Side-chain swaps in a minibinder against a putative gamma-glutamylcyclotransferase

The site on this putative gamma-glutamylcyclotransferase posed a mixed chemical problem. Aromatic rings, which favor burial, lay beside acidic side chains and loop backbone, which need water or polar partners. A 78-residue helical minibinder had to accommodate both. All structures and binding outcomes described here were computed predictions, not measurements.

Target sequence: MNRLFVYGTLCPNRENAHILGGIGGDWQKAFVRGTVHILDWGPDKGLPAIVLNQKDALVEGYLFSTEKLQENWQMLDDFEGFQYQRVQTEVHLDSGEKILAWTYVMKEQD

Starting binder: FKELVRRYFDALIKAMLRFAERNRSNRSYRRWEEMLKSALEKEDREEIRDILVEFLEWVEQNREKFEQFMRLLREELQ

Predicted structure:
């Protein structure tokens, strides 16, 4: 799957936009259902982390698409660190279309 | 871990800094290193203890990372 939904610092015109900009791909506005929390512990304290829930409101973000993601997942996983995990989810497009994409969500603690 | 941090304070600091360097490809450990260095510069011993406890609680959950850290800690205790 060659799609990544972002909602934080990886977004266009945000602090880390250069990461996905360096890969290169197509951008479009998109939404996922969930709640954004602010991490309150660890090295990413203060950063947003979504918890997905089909009963929650839509969270606005961006869908980044390119075949080049296939060779960059490990770098992206390393960049996001251990307080996030990558999962698949349905992403809502402005058209009303739903499509599967990867996204980084709050890491579940055991 | 509070008692462990009290007993081995300096060794744990040194081991955590070395651990972060060896795991620098992961941004989370680089950020923890930065937080620890900042607390050290401020000489904020309570903040340093809190960072060490959070770190130990996290790495303990991953056998490979915990073993890596314990090897570094043992080196600093020699």
């Amino acid at each position: 799957m060659n799609r990544l939904f972002v909602y934080g610092t990886l977004c266009p015109n945000r602090e880390n936009a250069h990461i996905l900009g360096g890969i290169g791909g197509d951008w479009q506005k998109a939404f996922v259902r969930g709640t954004v929390h602010i991490l309150d512990w660890g090295p990413d304290k203060g950063l947003p982390a979504i918890v997905l829930n089909q009963k929650d409101a839509l969270v606005e973000g961006y869908l980044f698409s390119t075949e080049k993601l296939q060779e960059n997942w490990q770098m992206l996983d390393d960049f996001e660190g251990f307080q996030y995990q990558r999962v698949q989810t349905e992403v809502h497009l402005d058209s009303g279309e739903k499509i599967l994409a990867w996204t980084y969500v709050m890491k579940e603690q055991d | 871990f509070k008692e462990l941090v009290r007993r081995y304070f300096d060794a744990l600091i040194k081991a955590m800094l070395r651990f972060a360097e060896r795991n620098r490809s992961n941004r989370s450990y680089r950020r923890w290193e930065e937080m620890l260095k900042s607390a050290l510069e401020k000489e904020d011993r309570e903040e340093i203890r809190d960072i060490l406890v959070e770190f130990l609680e996290w790495v303990e959950q991953n056998r490979e990372k915990f073993e890596q850290f314990m090897r570094l800690l043992r080196e600093e205790l020699q």

In the starting model, binder helix 2 presented R27, S28, Y29, R31, W32 and M35 to two target stretches, W41 to D44 and D78 to F82. Helix 3 added E54 and W58. Each mutant was compared with the parent sequence, meaning the best design up to that point.

1. The first mutant combined W to L at position 32 with E to R at position 54. In helix 2, W32 had rested against target W41, G42, P43 and F82, while E54 in helix 3 had hydrogen-bonded to the G42 backbone. The predicted effect was negative, and both swaps were dropped. No reliable binding arrangement emerged. Either the lost aromatic surface or the reversed charge could have been responsible.

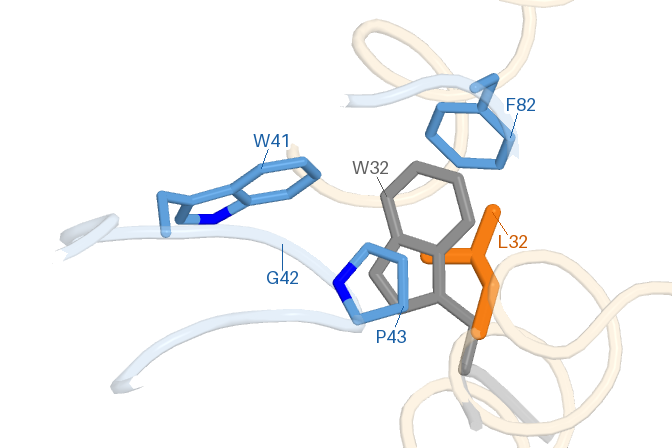
W to L at position 32 near target W41, G42, P43 and F82, with the old side chain gray, the new one orange and target residues blue. Each close-up shows one of several predicted models, with close polar atoms joined by dashes; the text goes by what most predictions agree on, which may be fewer bonds.

2. E to G at position 43, in a binder loop, came with K to S at position 65, in helix 4. Neither old residue had touched the target consistently. Computed binding went up, and this mutant became the parent sequence. Binder G43 made no stable contact and S65 only grazed target F82, but the binder shifted. Its R27 gained a salt bridge to target D44 and a backbone hydrogen bond with F79, and its N26 bonded to the target D78 backbone, while S28 and Y29 left F82. The benefit was probably indirect and could not be assigned to either swap.

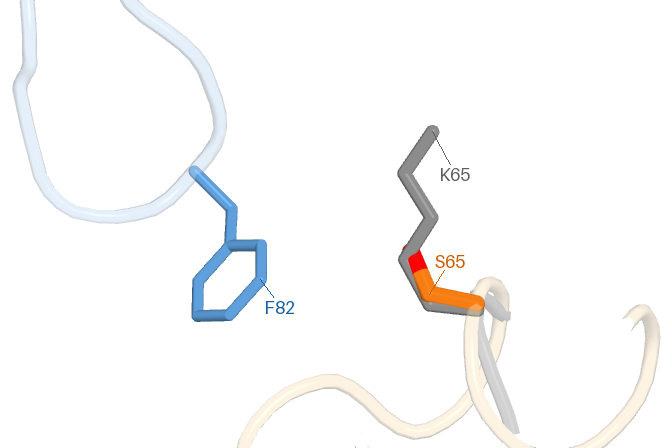
K to S at position 65, shown with target F82.

3. Helix 2 received two swaps, W to M at position 32 and K to E at position 37. W32 had been lying against target G42 and P43, whereas K37 had no regular partner. The pair was predicted to destabilize the complex severely and was discarded. The binder could not be placed with confidence. Methionine, like leucine, may have been a poor substitute for a broad, flat ring, although neither was tested alone.

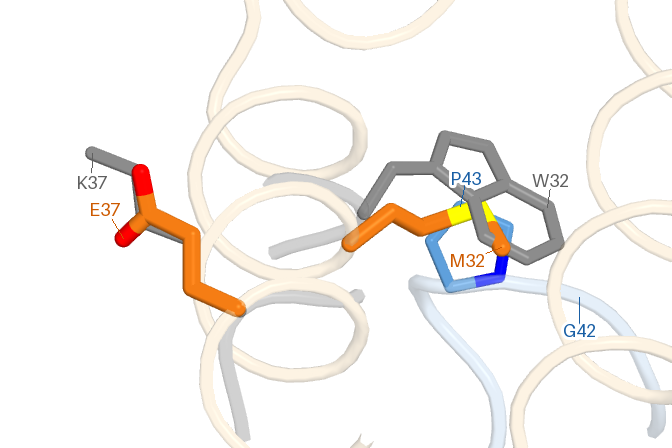
W to M at position 32 and K to E at position 37, with target G42 and P43.

4. This mutant joined S to D at position 25 with E to Q at position 54. Loop residue S25 had brushed target D78 and F79, and E54 had touched target W41 while bonding to the G42 backbone. Computed binding fell sharply, so the parent sequence stayed. No dependable model of the complex resulted. The aspartate may have repelled target D78, or the neutral amide may have been a weaker backbone partner than a carboxylate.

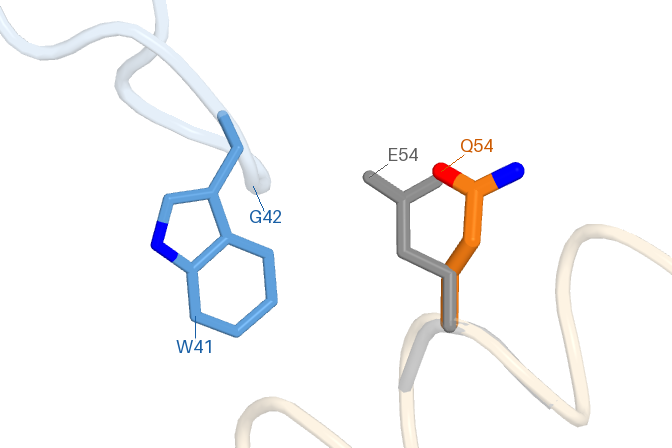
E to Q at position 54, beside target W41 and G42.

5. R to Y at position 31 was paired with N to M at position 62. From helix 2, R31 had formed salt bridges with target E15 and D44, leaned on P43 and bonded to its backbone. Loop residue N62 had contacted target F82. The predicted effect was strongly negative, and neither swap was kept. The binder's placement became uncertain. Removing a positive charge between two acids was a plausible cause, though the methionine could have contributed.

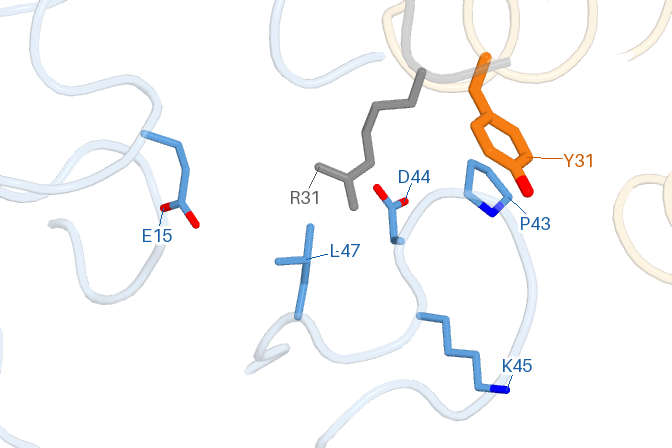
R to Y at position 31, among target E15, P43, D44, K45 and L47.

6. Next came S to G at position 25 and Q to L at position 61. S25 had lightly touched target D78 and F79, while Q61 in helix 3 had lain against target W41 and F82. Together the swaps were expected to enhance affinity, and both entered the parent sequence. Each new residue kept the same neighbors. Leucine probably suited the two aromatic rings better than a polar amide, but glycine might also have eased the loop's turn.

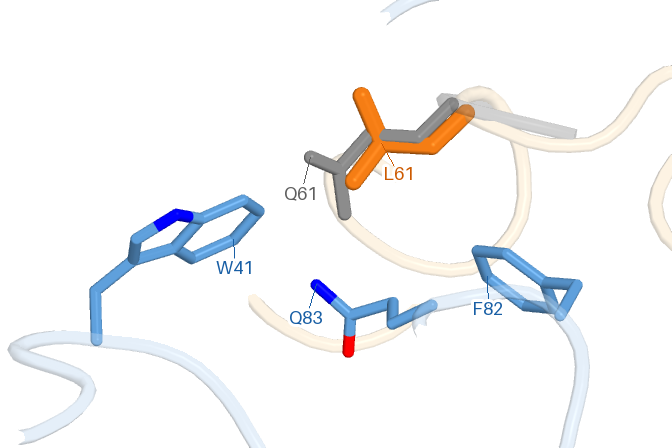
Q to L at position 61, with target W41, F82 and Q83.

7. A single swap, L to Y at position 61, replaced the leucine resting on target W41 and F82. Computed binding went down, and leucine was retained. Tyrosine touched W41 and Q109 of the target but no longer F82. Elsewhere, binder E54 lost its packing against W41, and R27 gained a hydrogen bond to target Y84. The larger ring seemingly fitted the aromatic pair less well.

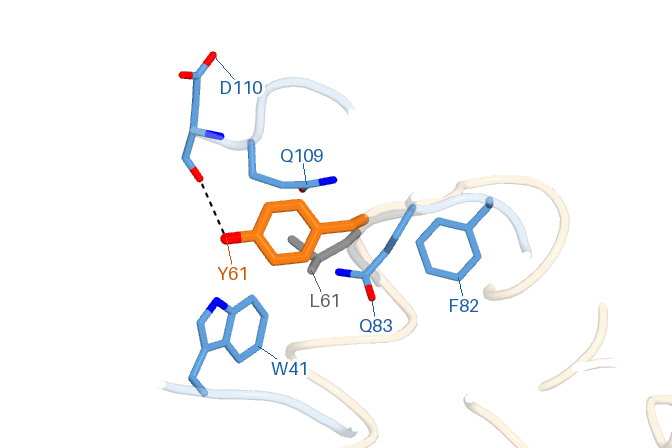
L to Y at position 61, with target W41, F82, Q83, Q109 and D110.

8. R to Q at position 31 altered the arginine that had paired with target E15 and D44, bonded to the P43 backbone and pressed against P43 and L47. This swap was expected to reduce affinity greatly and was set aside. No trustworthy pose was found. Since glutamine could still donate hydrogen bonds, the result suggested that arginine's charge, reach or both mattered here.

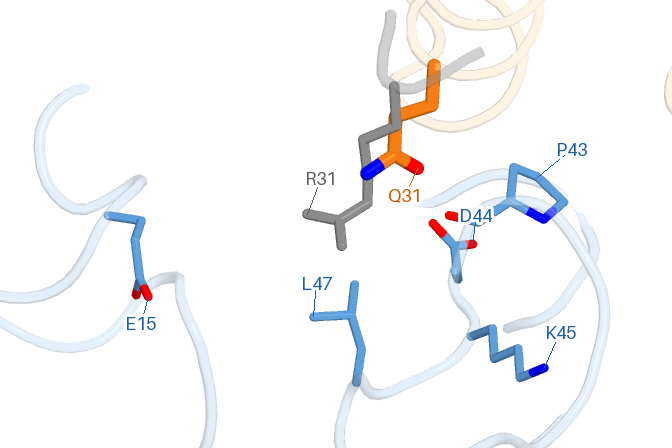
R to Q at position 31, near target E15, P43, D44, K45 and L47.

9. With E to Y at position 54, a ring replaced the glutamate that had met target W41 and the G42 backbone. The predicted effect was negative, leaving the parent sequence unchanged. Tyrosine nevertheless kept the hydrogen bond and lay against both W41 and G42, so the contacts did not explain the decline.

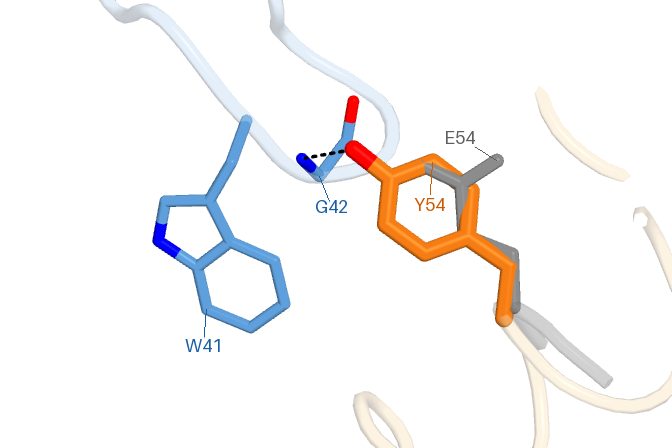
E to Y at position 54, beside target W41 and G42.

10. R to P at position 31 accompanied L to K at position 61. R31 had engaged target E15, P43, D44 and L47, and L61 had covered target W41 and F82. Computed binding dropped steeply, and the mutant was abandoned. Its contacts could not be established. Proline removed a charge and may have distorted helix 2, while lysine put a charge where aromatic packing had been. Either could have sufficed.

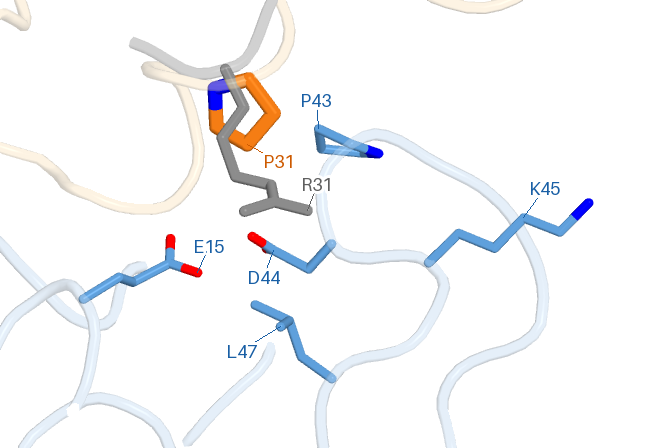
R to P at position 31, with target E15, P43, D44, K45 and L47.

11. R to K at position 27 exchanged one positive side chain for another in helix 2. R27 had formed salt bridges with target D44 and E80, contacted L47, F79 and E80, and bonded to the backbones of the latter two. The swap was predicted to destabilize the complex and was not adopted. Lysine preserved both hydrogen bonds and the E80 salt bridge but lost D44 and the packing against E80. Its single amine apparently could not span two acids as arginine's broad guanidinium group had.

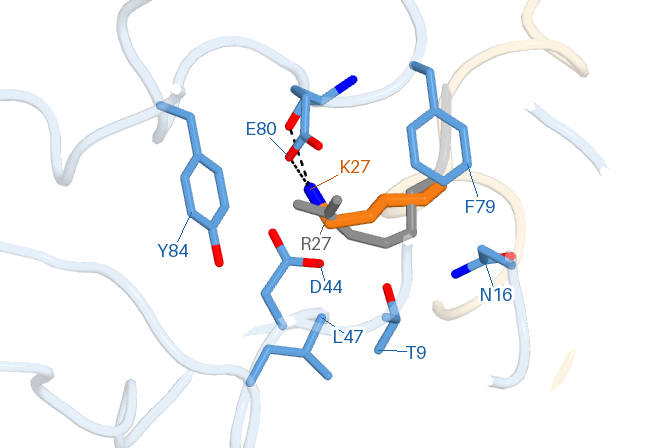
R to K at position 27, among target residues including D44, L47, F79 and E80.

12. R to T at position 27 put a short, neutral residue in place of the arginine linking target D44 and E80. The predicted effect was large and negative, so arginine remained. Modeling gave no convincing complex. Threonine could form neither salt bridge and probably offered too little surface to target F79.

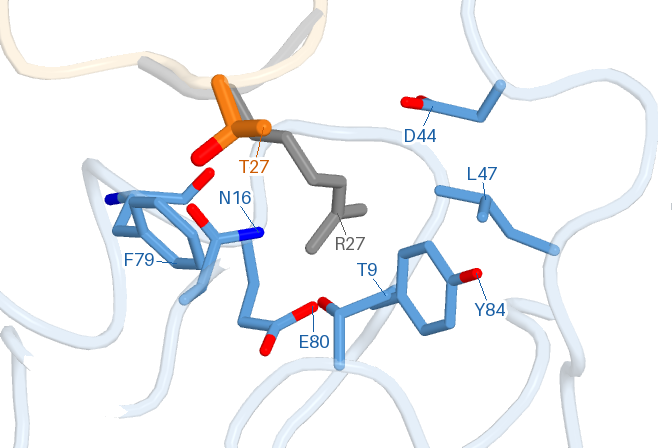
R to T at position 27, among target residues including D44, L47, F79 and E80.

13. L to E at position 61 introduced an acid where leucine had met target W41 and F82. Affinity was expected to fall substantially, and the swap was rejected. The binder had no well-defined position. The cost of stripping water from a carboxylate beside two nonpolar rings was a likely reason, consistent with the earlier mutant carrying lysine here.

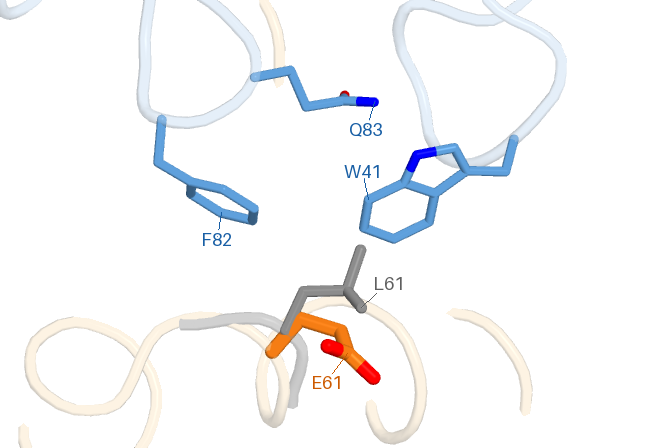
L to E at position 61, with target W41, F82 and Q83.

14. N to S at position 26 shortened a loop residue that had hydrogen-bonded to the backbone of target D78. The swap was predicted to stabilize the complex and joined the parent sequence. Serine lost that bond and only skimmed target D78 and F79. The contacts therefore did not account for the gain, although a smaller residue might have let the loop settle more comfortably.

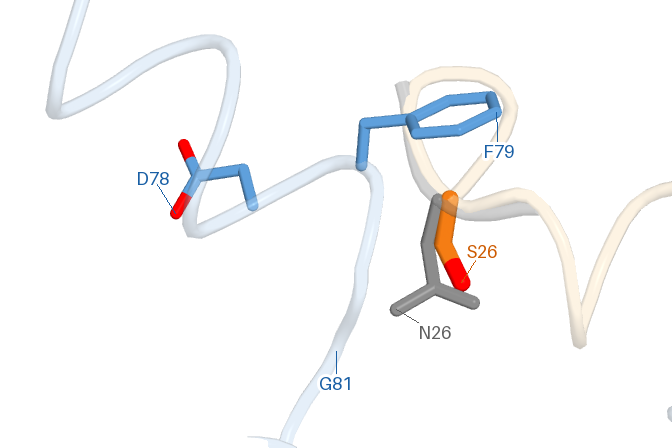
N to S at position 26, near target D78, F79 and G81.

15. R to K at position 27 was made again, now beside binder S26. In this parent sequence, arginine had bridged target D44 and E80, rested on F79 and E80, and shared a backbone hydrogen bond with F79. Computed binding went down by a wide margin, and arginine was kept. Lysine held the F79 and E80 contacts and added L47, but again missed D44. Binder W58 also lost contact with target Q83. The repeated loss supported the inference that reaching both acids mattered.

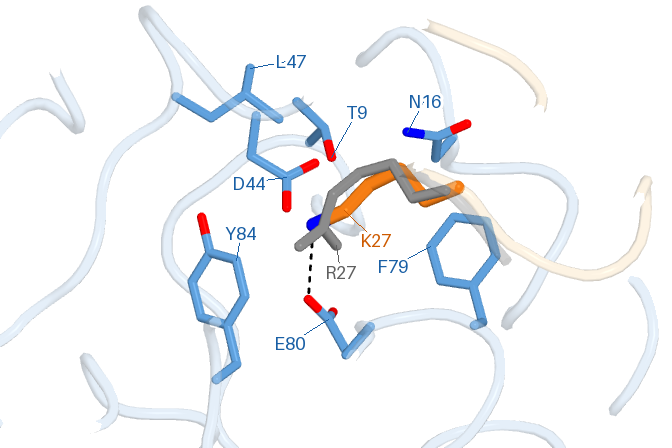
R to K at position 27, shown with target D44, L47, F79, E80 and their neighbors.

16. F to Q at position 19, in helix 1, was combined with N to S at position 62. F19 had made no lasting target contact, while N62 had sat against target F82. The predicted effect was positive, and both swaps were carried forward. Q19 likewise had no regular partner, and S62 still touched F82. Binder R31 gained packing against target D44, while W58 lost its packing against Q83. A subtle adjustment of fit was possible, but the contacts did not show which swap helped.

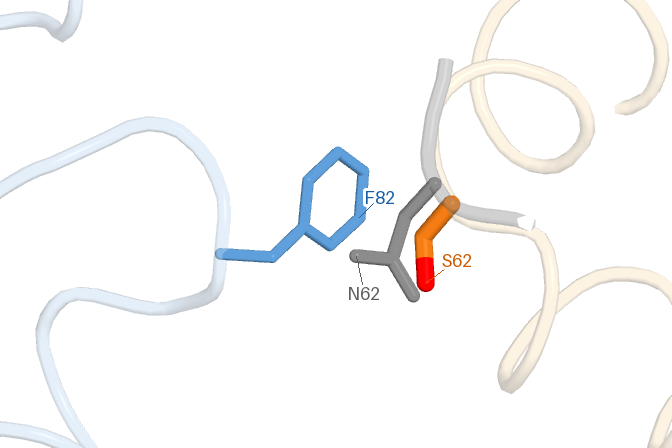
N to S at position 62, beside target F82.

Mutant 16 was the best design overall, with computed binding far above that of the starting binder. It carried F to Q at position 19, S to G at 25, N to S at 26, E to G at 43, Q to L at 61, N to S at 62 and K to S at 65.

Final binder: FKELVRRYFDALIKAMLRQAERNRGSRSYRRWEEMLKSALEKGDREEIRDILVEFLEWVELSRESFEQFMRLLREELQ

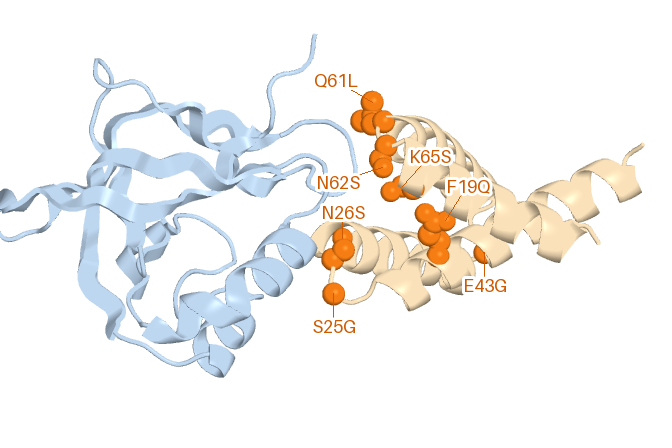
The whole final complex, with the target pale blue, the binder pale orange and side chains that differ from the start as orange spheres.

For this target, the predictions favored two arginines on binder helix 2. In the confidently modeled final complex, R27 bridged target D44 and E80, while R31 paired with D44 and bonded to the P43 and K45 backbones. Binder S28 added a hydrogen bond to D44, and W32 covered target G42 and P43, though the case for tryptophan rested on paired swaps.

On helix 3, the predictions favored glutamate at position 54 against the target G42 backbone, and a moderately sized nonpolar residue, leucine, at position 61 against target W41 and F82. Binder W58 shared those rings but was never varied. Small residues were favored around the edges, with only serine at position 26 tested alone. The computed outcomes argued against replacing either arginine, even with lysine at position 27, putting tyrosine at position 54 or 61, or pointing a charge from position 61 toward the target's aromatic pair.